# Antibody mutations at a charged site on an HTH HARE-type domain-containing protein

Covering a charged surface strips water from groups that then need new partners. This site, on an HTH HARE-type domain-containing protein from Planctomycetota, posed that problem across helices, loops and strands, where acidic and basic side chains lay among a few nonpolar ones. All structures and outcomes here were computed predictions from modelled interfaces, not measurements.

Target sequence: MQRELDRRLSQVDELVAERESLLARLEELDSQIAAAGGPAGPGRPRKVSGRRTRSAGRARGTGVGRKRPKNSMSLAEAMQKLLRNKTMSVTEIASAVQKAGYRTNAENFRTIVNQTLIKDDRFKKVARGQYTAA

Starting antibody Fv: VH: QVQLVQSGAEVKKPGASVKVSCKAFGYNFTSKFIHWVRQAPGQGLEWVGWIYPGSGFTKYAQKFQGRVTMTRDTSISTAYMELSRLRSDDTAVYYCARRNKAGIYEMFGVWGQGTMVTVSS VL: DIQMTQSPSSVSASVGDRVTIACRASQDISKNLNWYQQRPGKAPQLLIYAASTLQSGVPSRFSGSGSGTDFTLTINSLQPEDFATYYCQQMWSPVITFGGGTKLEIK

Structure prediction before any mutation:
């Protein structure tokens, strides 16, 4: 049971990484088309998503537990420090950064870690499901 | 727009040190890695290392470990590479390059013009 | 370290020719391969990233292909400005390596 769940999560992580890489390429192509005087494309879908932290901060269904905890450094800073000279999976990073003192009450924290690894310049993928500080 | 501008050519004697600068323009200096790559006359490209200006963290190719130091001054958006105990085979053009990332893919999208360092007796 | 082996080391060709340059990685790097062009006395410039994606402003006569260990840069209908040295590069490993270069000379 646990091995199968870990395998499925790793497969989803890889698909998300590829999707984000394709979206970055799409943004580049849209920019090139616009510079050549072509029509605007549909773009990267992120309009409502760009304000998603507002809904997390405004959730009332479970009381005040939705308020973001204060941290001395950003998630990306904490992850970069953790990953200096180390290679870890998304699951390992999500666990280790909390053990190192990063506070979160996000229900989807593992997903947030995966997105940070893919989007933030400080990280690099070095094998299937394996990341380090770049 | 986005641009890396390096310091001028240097001539050094064996055993000396050299410090090359790389000033960044047109982007958030602290958010992008700066790599250093060198090229000896008539030769290929050789990676020296990187610095992340936001944290000051560095990584050096094993060949240069112990002789290279990479630093930055975020107030003037400038990265530095210092190479000590110079030898004649350190004669090369030294480039800084900005690492760009597109999802999981990485590349050197912007290069400085290069700094010639000549080490001669 | 991942070794990058380029071939040929030089090629002589005429304007209008089709030129193919090969790059082999010593281990699987997926699509994490970049191509750079370096004109004499100039810094390298990015041509292609992710094995096959053209950088902005690069003419369509350039193309890249491959995945895993074997990669190819192709220049269709060679132009005078294409006479330069070409380098492949991987950034898959924390230790970055380049191919030895391929010098493209006018015949």
């Amino acid at each position: 049971m646990q091995r199968e769940l870990d395998r499925r999560l790793s497969q989803v992580d890889e698909l998300v990484a590829e999707r984000e890489s394709l979206l970055a390429r799409l943004e580049e192509l849209d920019s090139q088309i616009a510079a050549a005087g072509g029509p605007a494309g549909p773009g990267r879908p992120r309009k409502v998503s760009g304000r998603r932290t507002r809904s997390a901060g405004r959730a009332r269904g479970t009381g005040v537990g939705r308020k973001r905890p204060k941290n001395s450094m950003s998630l990306a800073e904490a992850m970069q420090k953790l990953l200096r000279n180390k290679t870890m999976s998304v699951t390992e990073i999500a666990s280790a950064v909390q053990k190192a003192g990063y506070r979160t009450n996000a229900e989807n924290f593992r997903t947030i870690v995966n997105q940070t690894l893919i989007k933030d310049d400080r990280f690099k993928k070095v094998a299937r499901g394996q990341y380090t500080a770049a | 727009q986005v641009q890396l501008v390096q310091s001028g050519a240097e001539v050094k004697k064996p055993g000396a040190s050299v410090k090359v600068s790389c000033k960044a323009f047109g982007y958030n200096f602290t958010s992008k890695f700066i790599h250093w790559v060198r090229q000896a006359p008539g030769q290929g490209l050789e990676w020296v290392g990187w610095i992340y200006p936001g944290s000051g963290f560095t990584k050096y190719a094993q060949k240069f470990q112990g002789r290279v130091t990479m630093t930055r001054d975020t107030s003037i958006s400038t990265a530095y590479m210092e190479l000590s105990r110079l030898r004649s085979d350190d004669t090369a053009v030294y480039y800084c390059a900005r690492r760009n990332k597109a999802g999981i893919y990485e590349m050197f999208g912007v290069w400085g013009q290069g700094t010639m360092v000549t080490v001669s007796s | 370290d991942i070794q990058m082996t380029q071939s040929p080391s030089s090629v002589s060709a005429s304007v209008g020719d089709r030129v193919t340059i090969a790059c082999r990685a010593s281990q699987d790097i997926s699509k994490n391969l970049n191509w750079y062009q370096q004109r004499p006395g100039k810094a390298p410039q990015l041509l292609i990233y992710a094995a096959s994606t053209l950088q902005s402003g690069v003419p369509s006569r350039f193309s890249g292909s491959g995945s895993g260990t074997d990669f190819t840069l192709t220049i269709n209908s060679l132009q005078p400005e294409d006479f330069a040295t070409y380098y492949c590069q991987q950034m898959w490993s924390p230790v970055i390596t380049f191919g030895g270069g391929t010098k493209l000379e006018i015949k």

Numbering is sequential along each chain. HC and LC mark the antibody's heavy and light chains, and unprefixed residues belong to the target. Each design was built on the reference, the best design so far, and compared with it. Mutations were carried forward only where stated.

## LC Ser56Phe

LC Ser56Phe, in CDR-L2, was predicted to destabilize the complex. The serine had rested against helical Gln32. The variant could not be placed reliably, but a large nonpolar ring probably suited this polar spot less well.

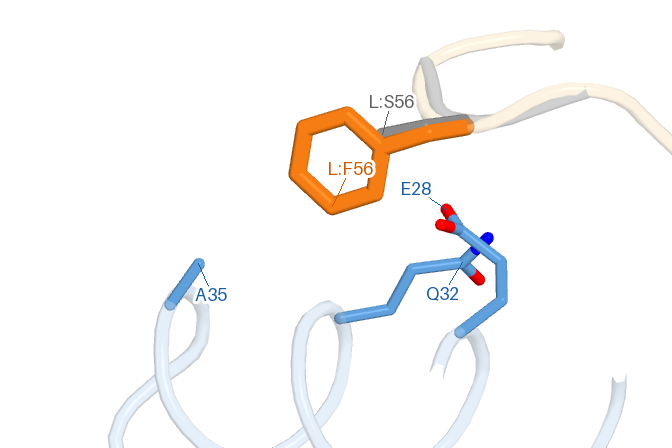
LC Ser56Phe overlaid on the reference pose near Glu28, Gln32 and Ala35, with the old side chain gray, the new one orange and target residues blue. Each close-up shows one of several predicted models, with close polar atoms joined by dashes; only those that persist from model to model count as bonds in the text.

## HC Lys32Asn

Strong destabilization was predicted for HC Lys32Asn. The CDR-H1 lysine had formed a salt bridge with Asp121 in a target loop. No dependable structure emerged, though asparagine, shorter and neutral, could not have supplied that charge pairing.

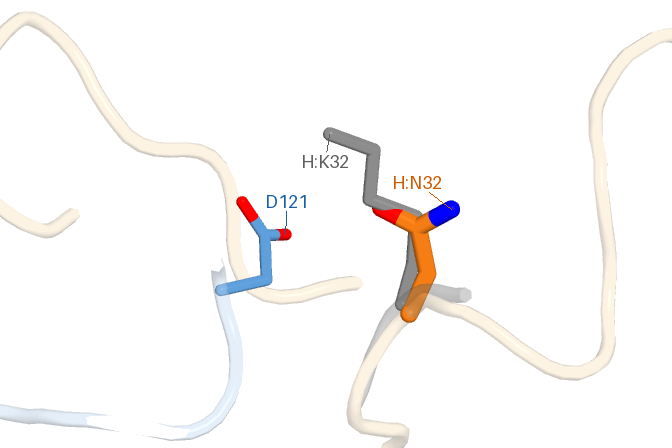
HC Lys32Asn overlaid on the reference pose beside Asp121.

## HC Gly103His + LC Thr53Asp

Together, HC Gly103His + LC Thr53Asp were predicted to destabilize the complex greatly. The CDR-H3 glycine had grazed Glu20, Ser21, Ala24 and Ile118, while the CDR-L2 threonine lay against Arg25. Histidine may have crowded the helices, but the binding mode was uncertain and neither mutation was isolated.

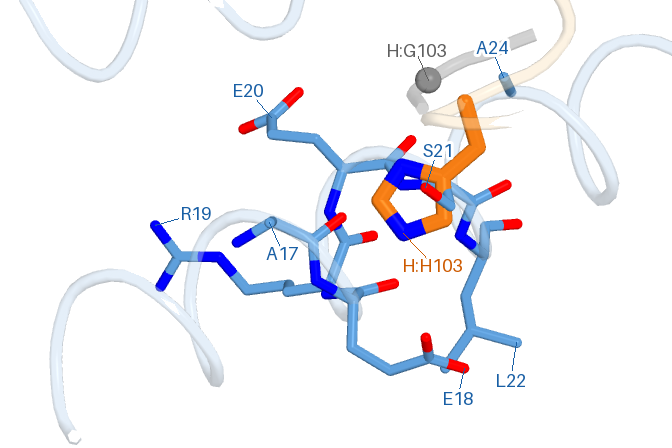
HC Gly103His overlaid on the reference pose near Glu20, Ser21 and Ala24.

## LC Met91Glu

With LC Met91Glu, the modelled complex was sharply destabilized. This CDR-L3 position had hydrogen-bonded to Lys124 through its backbone, which glutamate also offers. That contact therefore did not explain the result, and the variant's geometry remained unclear.

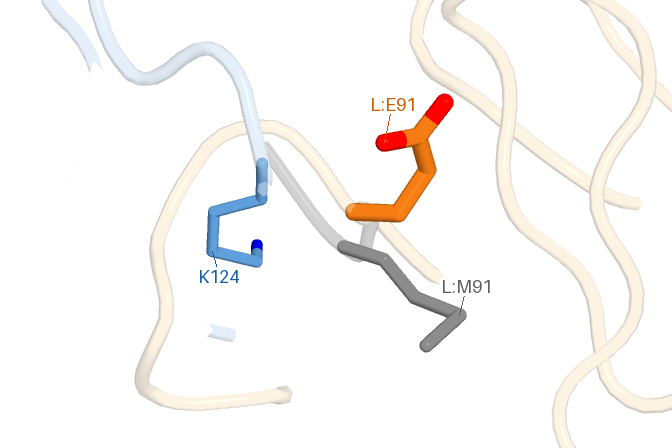
LC Met91Glu overlaid on the reference pose beside Lys124.

## HC Lys101Trp

HC Lys101Trp was predicted to destabilize the complex severely. The CDR-H3 lysine had leaned on Asp121 and hydrogen-bonded to the backbones of Leu117, Ile118, Asp120 and Phe123. An ammonium group suits such a cluster of carbonyls at a helix end. A bulky indole presumably could not replace it, although no trustworthy pose confirmed this.

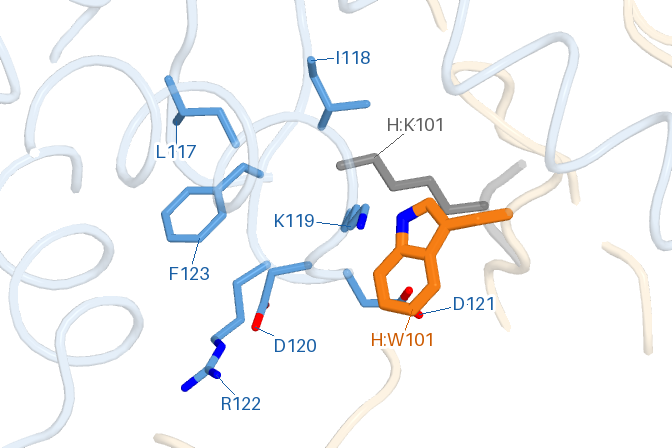
HC Lys101Trp overlaid on the reference pose beside Leu117 through Phe123.

## HC Thr58Tyr + HC Gly103His

The prediction for HC Thr58Tyr + HC Gly103His was a large destabilization. The CDR-H2 threonine had no lasting target contact, and the glycine only brushed the helices. This design also lacked a clear pose. Histidine was the shared suspect in two unfavorable pairs, but the tyrosine could have contributed.

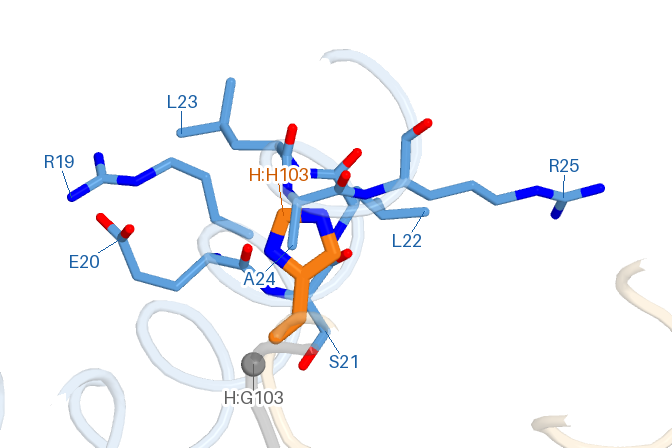
HC Gly103His overlaid on the reference pose beside Arg19 through Arg25.

## HC Phe57Gln + LC Tyr49Glu

HC Phe57Gln + LC Tyr49Glu were predicted to stabilize the complex. In CDR-H2, phenylalanine had lain against Gln80 and Arg84, whereas glutamine hydrogen-bonded to Gln80, plausibly a better match for that polar patch. LC position 49, in the framework, made no persistent target contact before or after. Neither mutation could be credited alone, and both entered the reference.

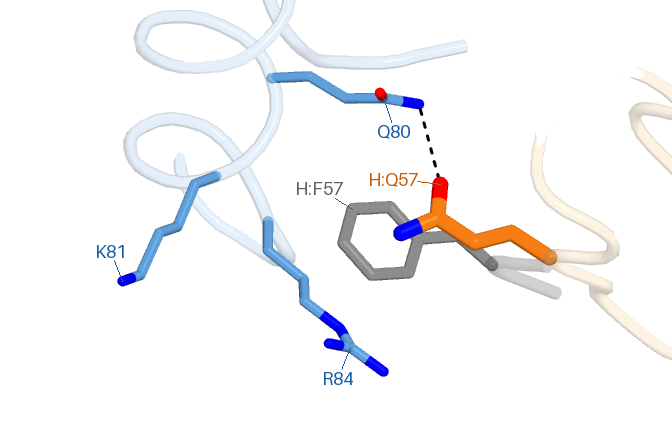
HC Phe57Gln with Gln80, Lys81 and Arg84.

## HC Phe33Trp + HC Ile104Asp

Combining HC Phe33Trp + HC Ile104Asp greatly destabilized the predicted complex. The CDR-H1 phenylalanine had contacted Asp121, Arg122 and Ala134. The CDR-H3 isoleucine had packed against Lys125, with its backbone hydrogen-bonded to Ser21. Without a reliable structure, crowding by the larger ring and loss of nonpolar packing both remained possible causes.

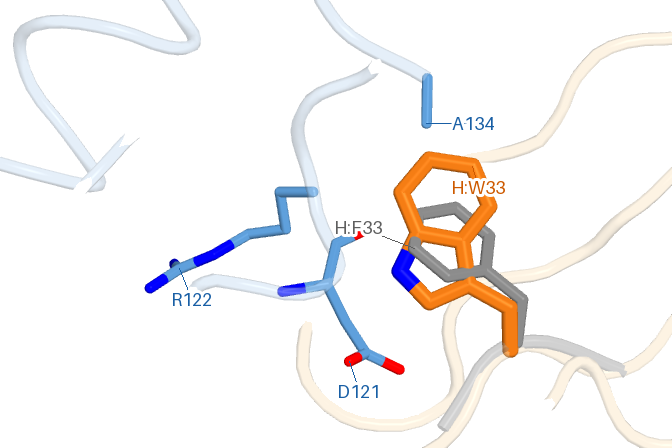
HC Phe33Trp overlaid on the reference pose near Asp121, Arg122 and Ala134.

## HC Gly103Asp

On its own, HC Gly103Asp was predicted to be strongly destabilizing. Glycine had lightly touched Ser21, Ala24 and Ile118. Aspartate's placement was unresolved, but its bulk or charge may have been hard to accommodate so near the helices.

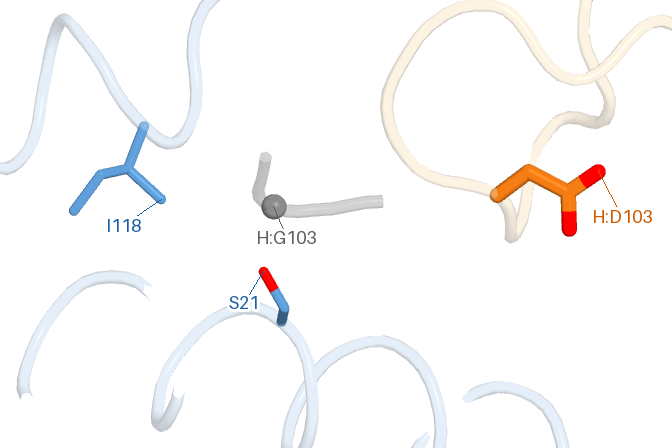
HC Gly103Asp overlaid on the reference pose near Ser21 and Ile118.

## HC Lys101Ala + LC Thr53Asp

HC Lys101Ala + LC Thr53Asp brought a large predicted destabilization. Alanine could not make the lysine's hydrogen bonds to the target backbone, a likely cost that was not tested separately. Aspartate might have paired with the threonine's neighbor, Arg25, but no credible pose showed whether it did.

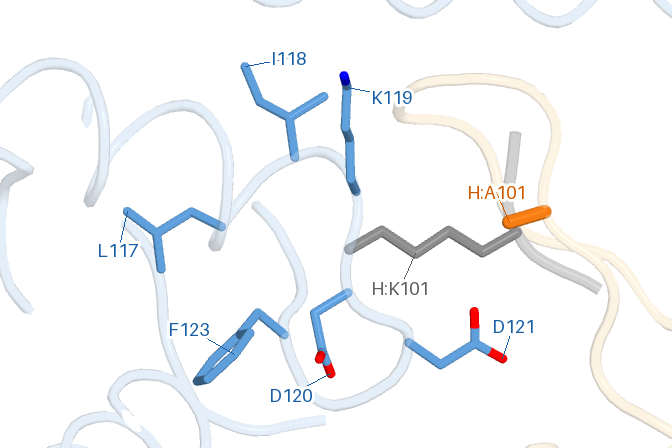
HC Lys101Ala overlaid on the reference pose near Leu117, Ile118, Asp120 and Phe123.

## HC Ser31Asp + HC Arg99Ile

The complex was predicted to be heavily destabilized by HC Ser31Asp + HC Arg99Ile. The CDR-H1 serine had skimmed Asp121, while the CDR-H3 arginine held it by a salt bridge and a hydrogen bond to its backbone. The new arrangement was uncertain, but removing a positive charge and adding a negative one probably disfavored this acidic loop.

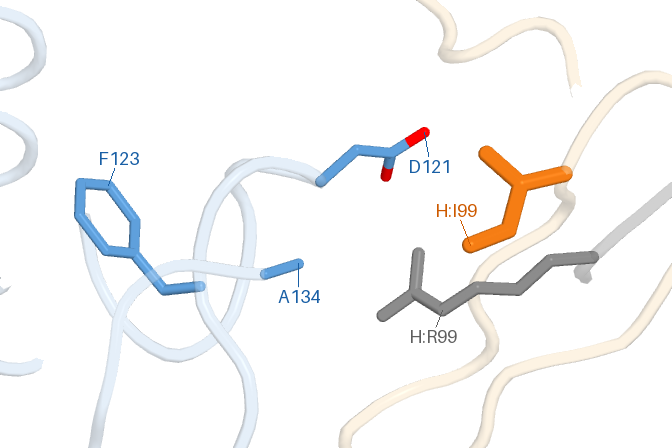
HC Arg99Ile with Asp121, Phe123 and Ala134.

## HC Ile104Asp

HC Ile104Asp alone was predicted to destabilize the complex substantially. No firm pose resulted, though a short carboxylate seemed a poor substitute for nonpolar packing along Lys125, despite the opposite charges. This mutation could have accounted for the earlier paired result, leaving the effect of HC Phe33Trp unknown.

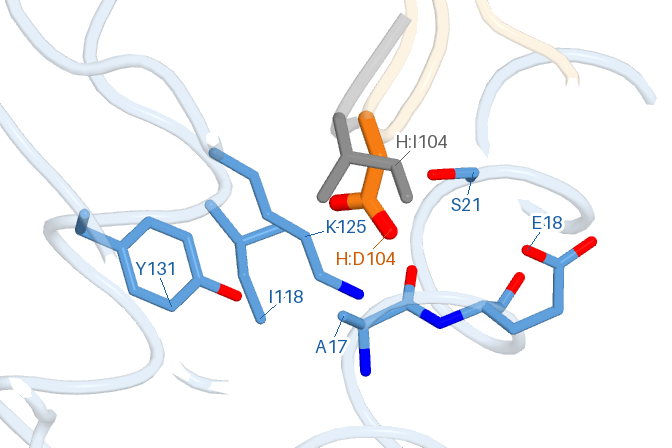
HC Ile104Asp overlaid on the reference pose near Ser21, Ile118 and Lys125.

## HC Gly103Ala

For HC Gly103Ala, the prediction was severe destabilization. Glycine's faint contacts with Ser21, Ala24 and Ile118 hardly explained this, and the variant could not be positioned confidently. Since both alanine and aspartate fared badly, tight space or a backbone shape favoring glycine seemed likelier than charge alone.

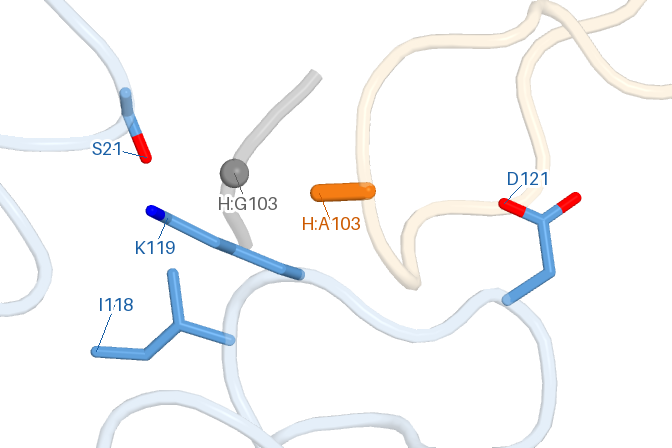
HC Gly103Ala overlaid on the reference pose near Ser21, Ile118, Lys119 and Asp121.

## LC Trp92Tyr

LC Trp92Tyr, in CDR-L3, stabilized the modelled complex and joined the reference. Tyrosine kept the packing along Lys125, Val126 and Ala127 but lost tryptophan's hydrogen bond to the Val126 backbone. Elsewhere, HC Arg99 gained a hydrogen bond to the Phe123 backbone and HC Tyr105 met Glu18. The smaller ring may have let CDR-H3 settle closer.

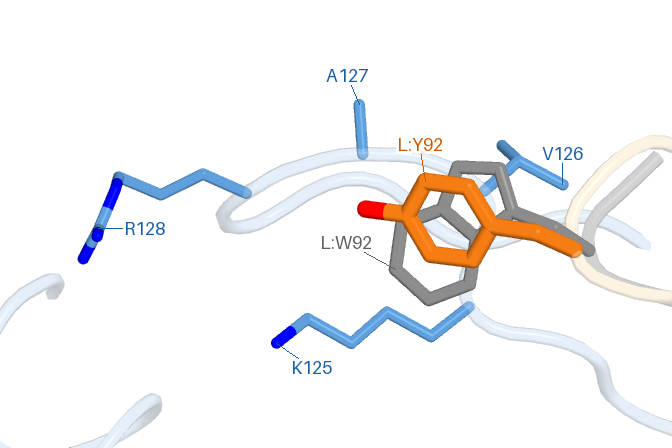
LC Trp92Tyr with Lys125, Val126, Ala127 and Arg128.

## HC Ala102Ile

HC Ala102Ile, in CDR-H3, was predicted to stabilize the complex and was carried forward. Alanine had scarcely reached Ser21 and Ala24, whereas isoleucine packed against Ala24 and Arg25, probably filling spare room along the helix. HC Ile104 also gained contact with Ala17 and Ile118, although HC Arg99 lost its bond to Phe123.

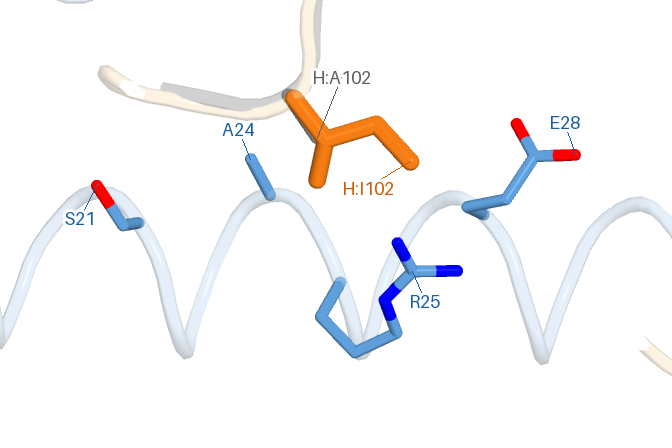
HC Ala102Ile with Ser21, Ala24, Arg25 and Glu28.

## HC Tyr105Arg + LC Tyr92Arg

HC Tyr105Arg + LC Tyr92Arg were predicted to destabilize the complex greatly. In CDR-H3, HC Tyr105 had covered Glu18 and Ser21 and hydrogen-bonded to Glu18, which arginine merely grazed. LC Arg92 lost the packing against Lys125 and hydrogen-bonded to the backbone of Val126 instead of Ala127.

HC Ile104 also lost Ala17 and LC Pro94 lost Val126, while HC Gln57 regained its bond to Gln80. Flat rings apparently fitted better than flexible cations, though the two mutations' effects could not be separated.

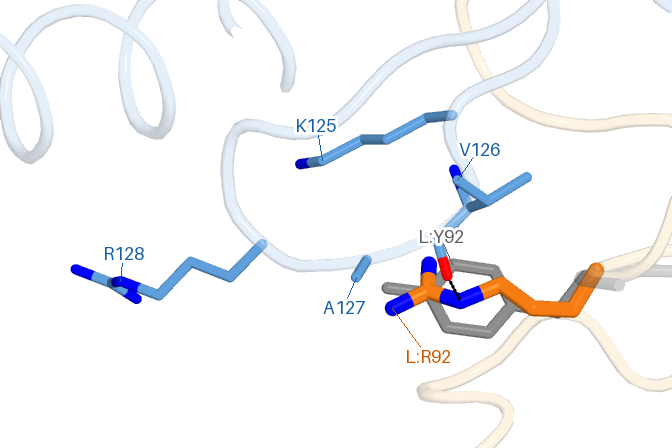
LC Tyr92Arg with Lys125, Val126, Ala127 and Arg128.

## HC Ile104Asn

HC Ile104Asn led to a large predicted destabilization. Asparagine still touched Lys125, but the packing against Ala17 and Ile118 and the backbone hydrogen bond to Ser21 disappeared. HC Lys101 lost its bond to Ile118, and HC Ile102 its packing against Ala24 and Arg25. Together with the aspartate result, this suggested that a nonpolar side chain here seated the surrounding loop.

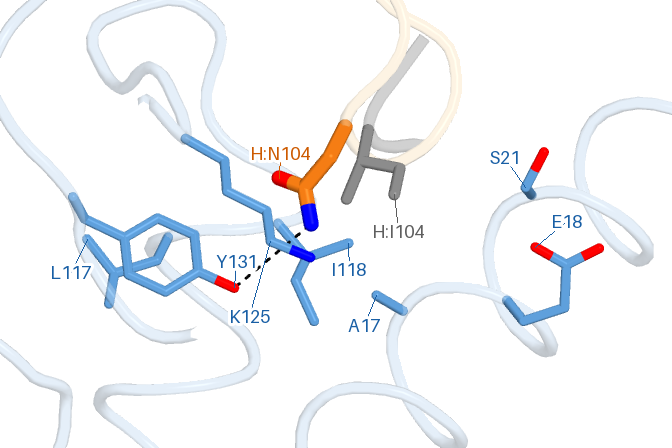
HC Ile104Asn with Ala17, Ser21, Ile118 and Lys125.

## The resulting Fv

The best design overall carried HC Phe57Gln + HC Ala102Ile + LC Tyr49Glu + LC Trp92Tyr and was predicted to form a far more stable complex than the start.

Final sequence: VH: QVQLVQSGAEVKKPGASVKVSCKAFGYNFTSKFIHWVRQAPGQGLEWVGWIYPGSGQTKYAQKFQGRVTMTRDTSISTAYMELSRLRSDDTAVYYCARRNKIGIYEMFGVWGQGTMVTVSS VL: DIQMTQSPSSVSASVGDRVTIACRASQDISKNLNWYQQRPGKAPQLLIEAASTLQSGVPSRFSGSGSGTDFTLTINSLQPEDFATYYCQQMYSPVITFGGGTKLEIK

Its confidently modelled interface included salt bridges from LC Glu49 to Arg25 and from LC Lys31 to Glu18, plus a hydrogen bond from LC Ser56 to Gln32. HC Gln57 kept no steady contact.

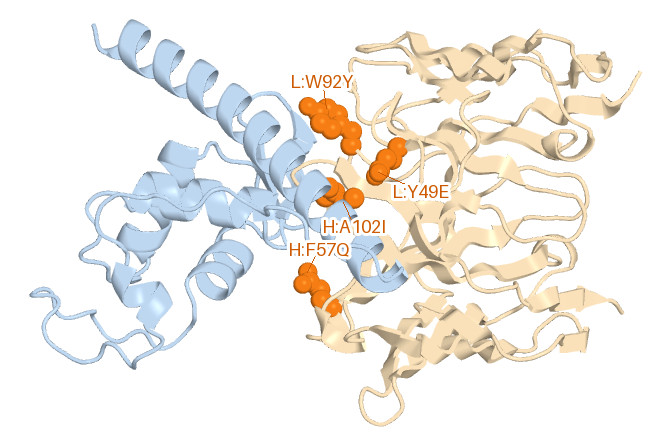
The whole final complex, with the target pale blue, the antibody pale orange and side chains differing from the start as orange spheres.

## What the predictions favored

CDR-H3 carried much of the interface. The predictions favored lysine at HC 101 to bond with the target backbone, nonpolar isoleucines at HC 102 and HC 104 against the helices, and glycine between them.

Around this core, the preferred design had aromatic rings at HC 33, HC 105 and LC 92, and a small polar residue at LC 56. HC Lys32 and HC Arg99 supplied positive charge near Asp121, while HC Glu106 paired with Lys124.

The predictions argued against adding a side chain at HC 103, polarity at HC 104, aromatic bulk at HC 101 or LC 56, or glutamate at LC 91. They also disfavored removing positive charge near Asp121 and giving up good packing merely to place an opposite charge nearby.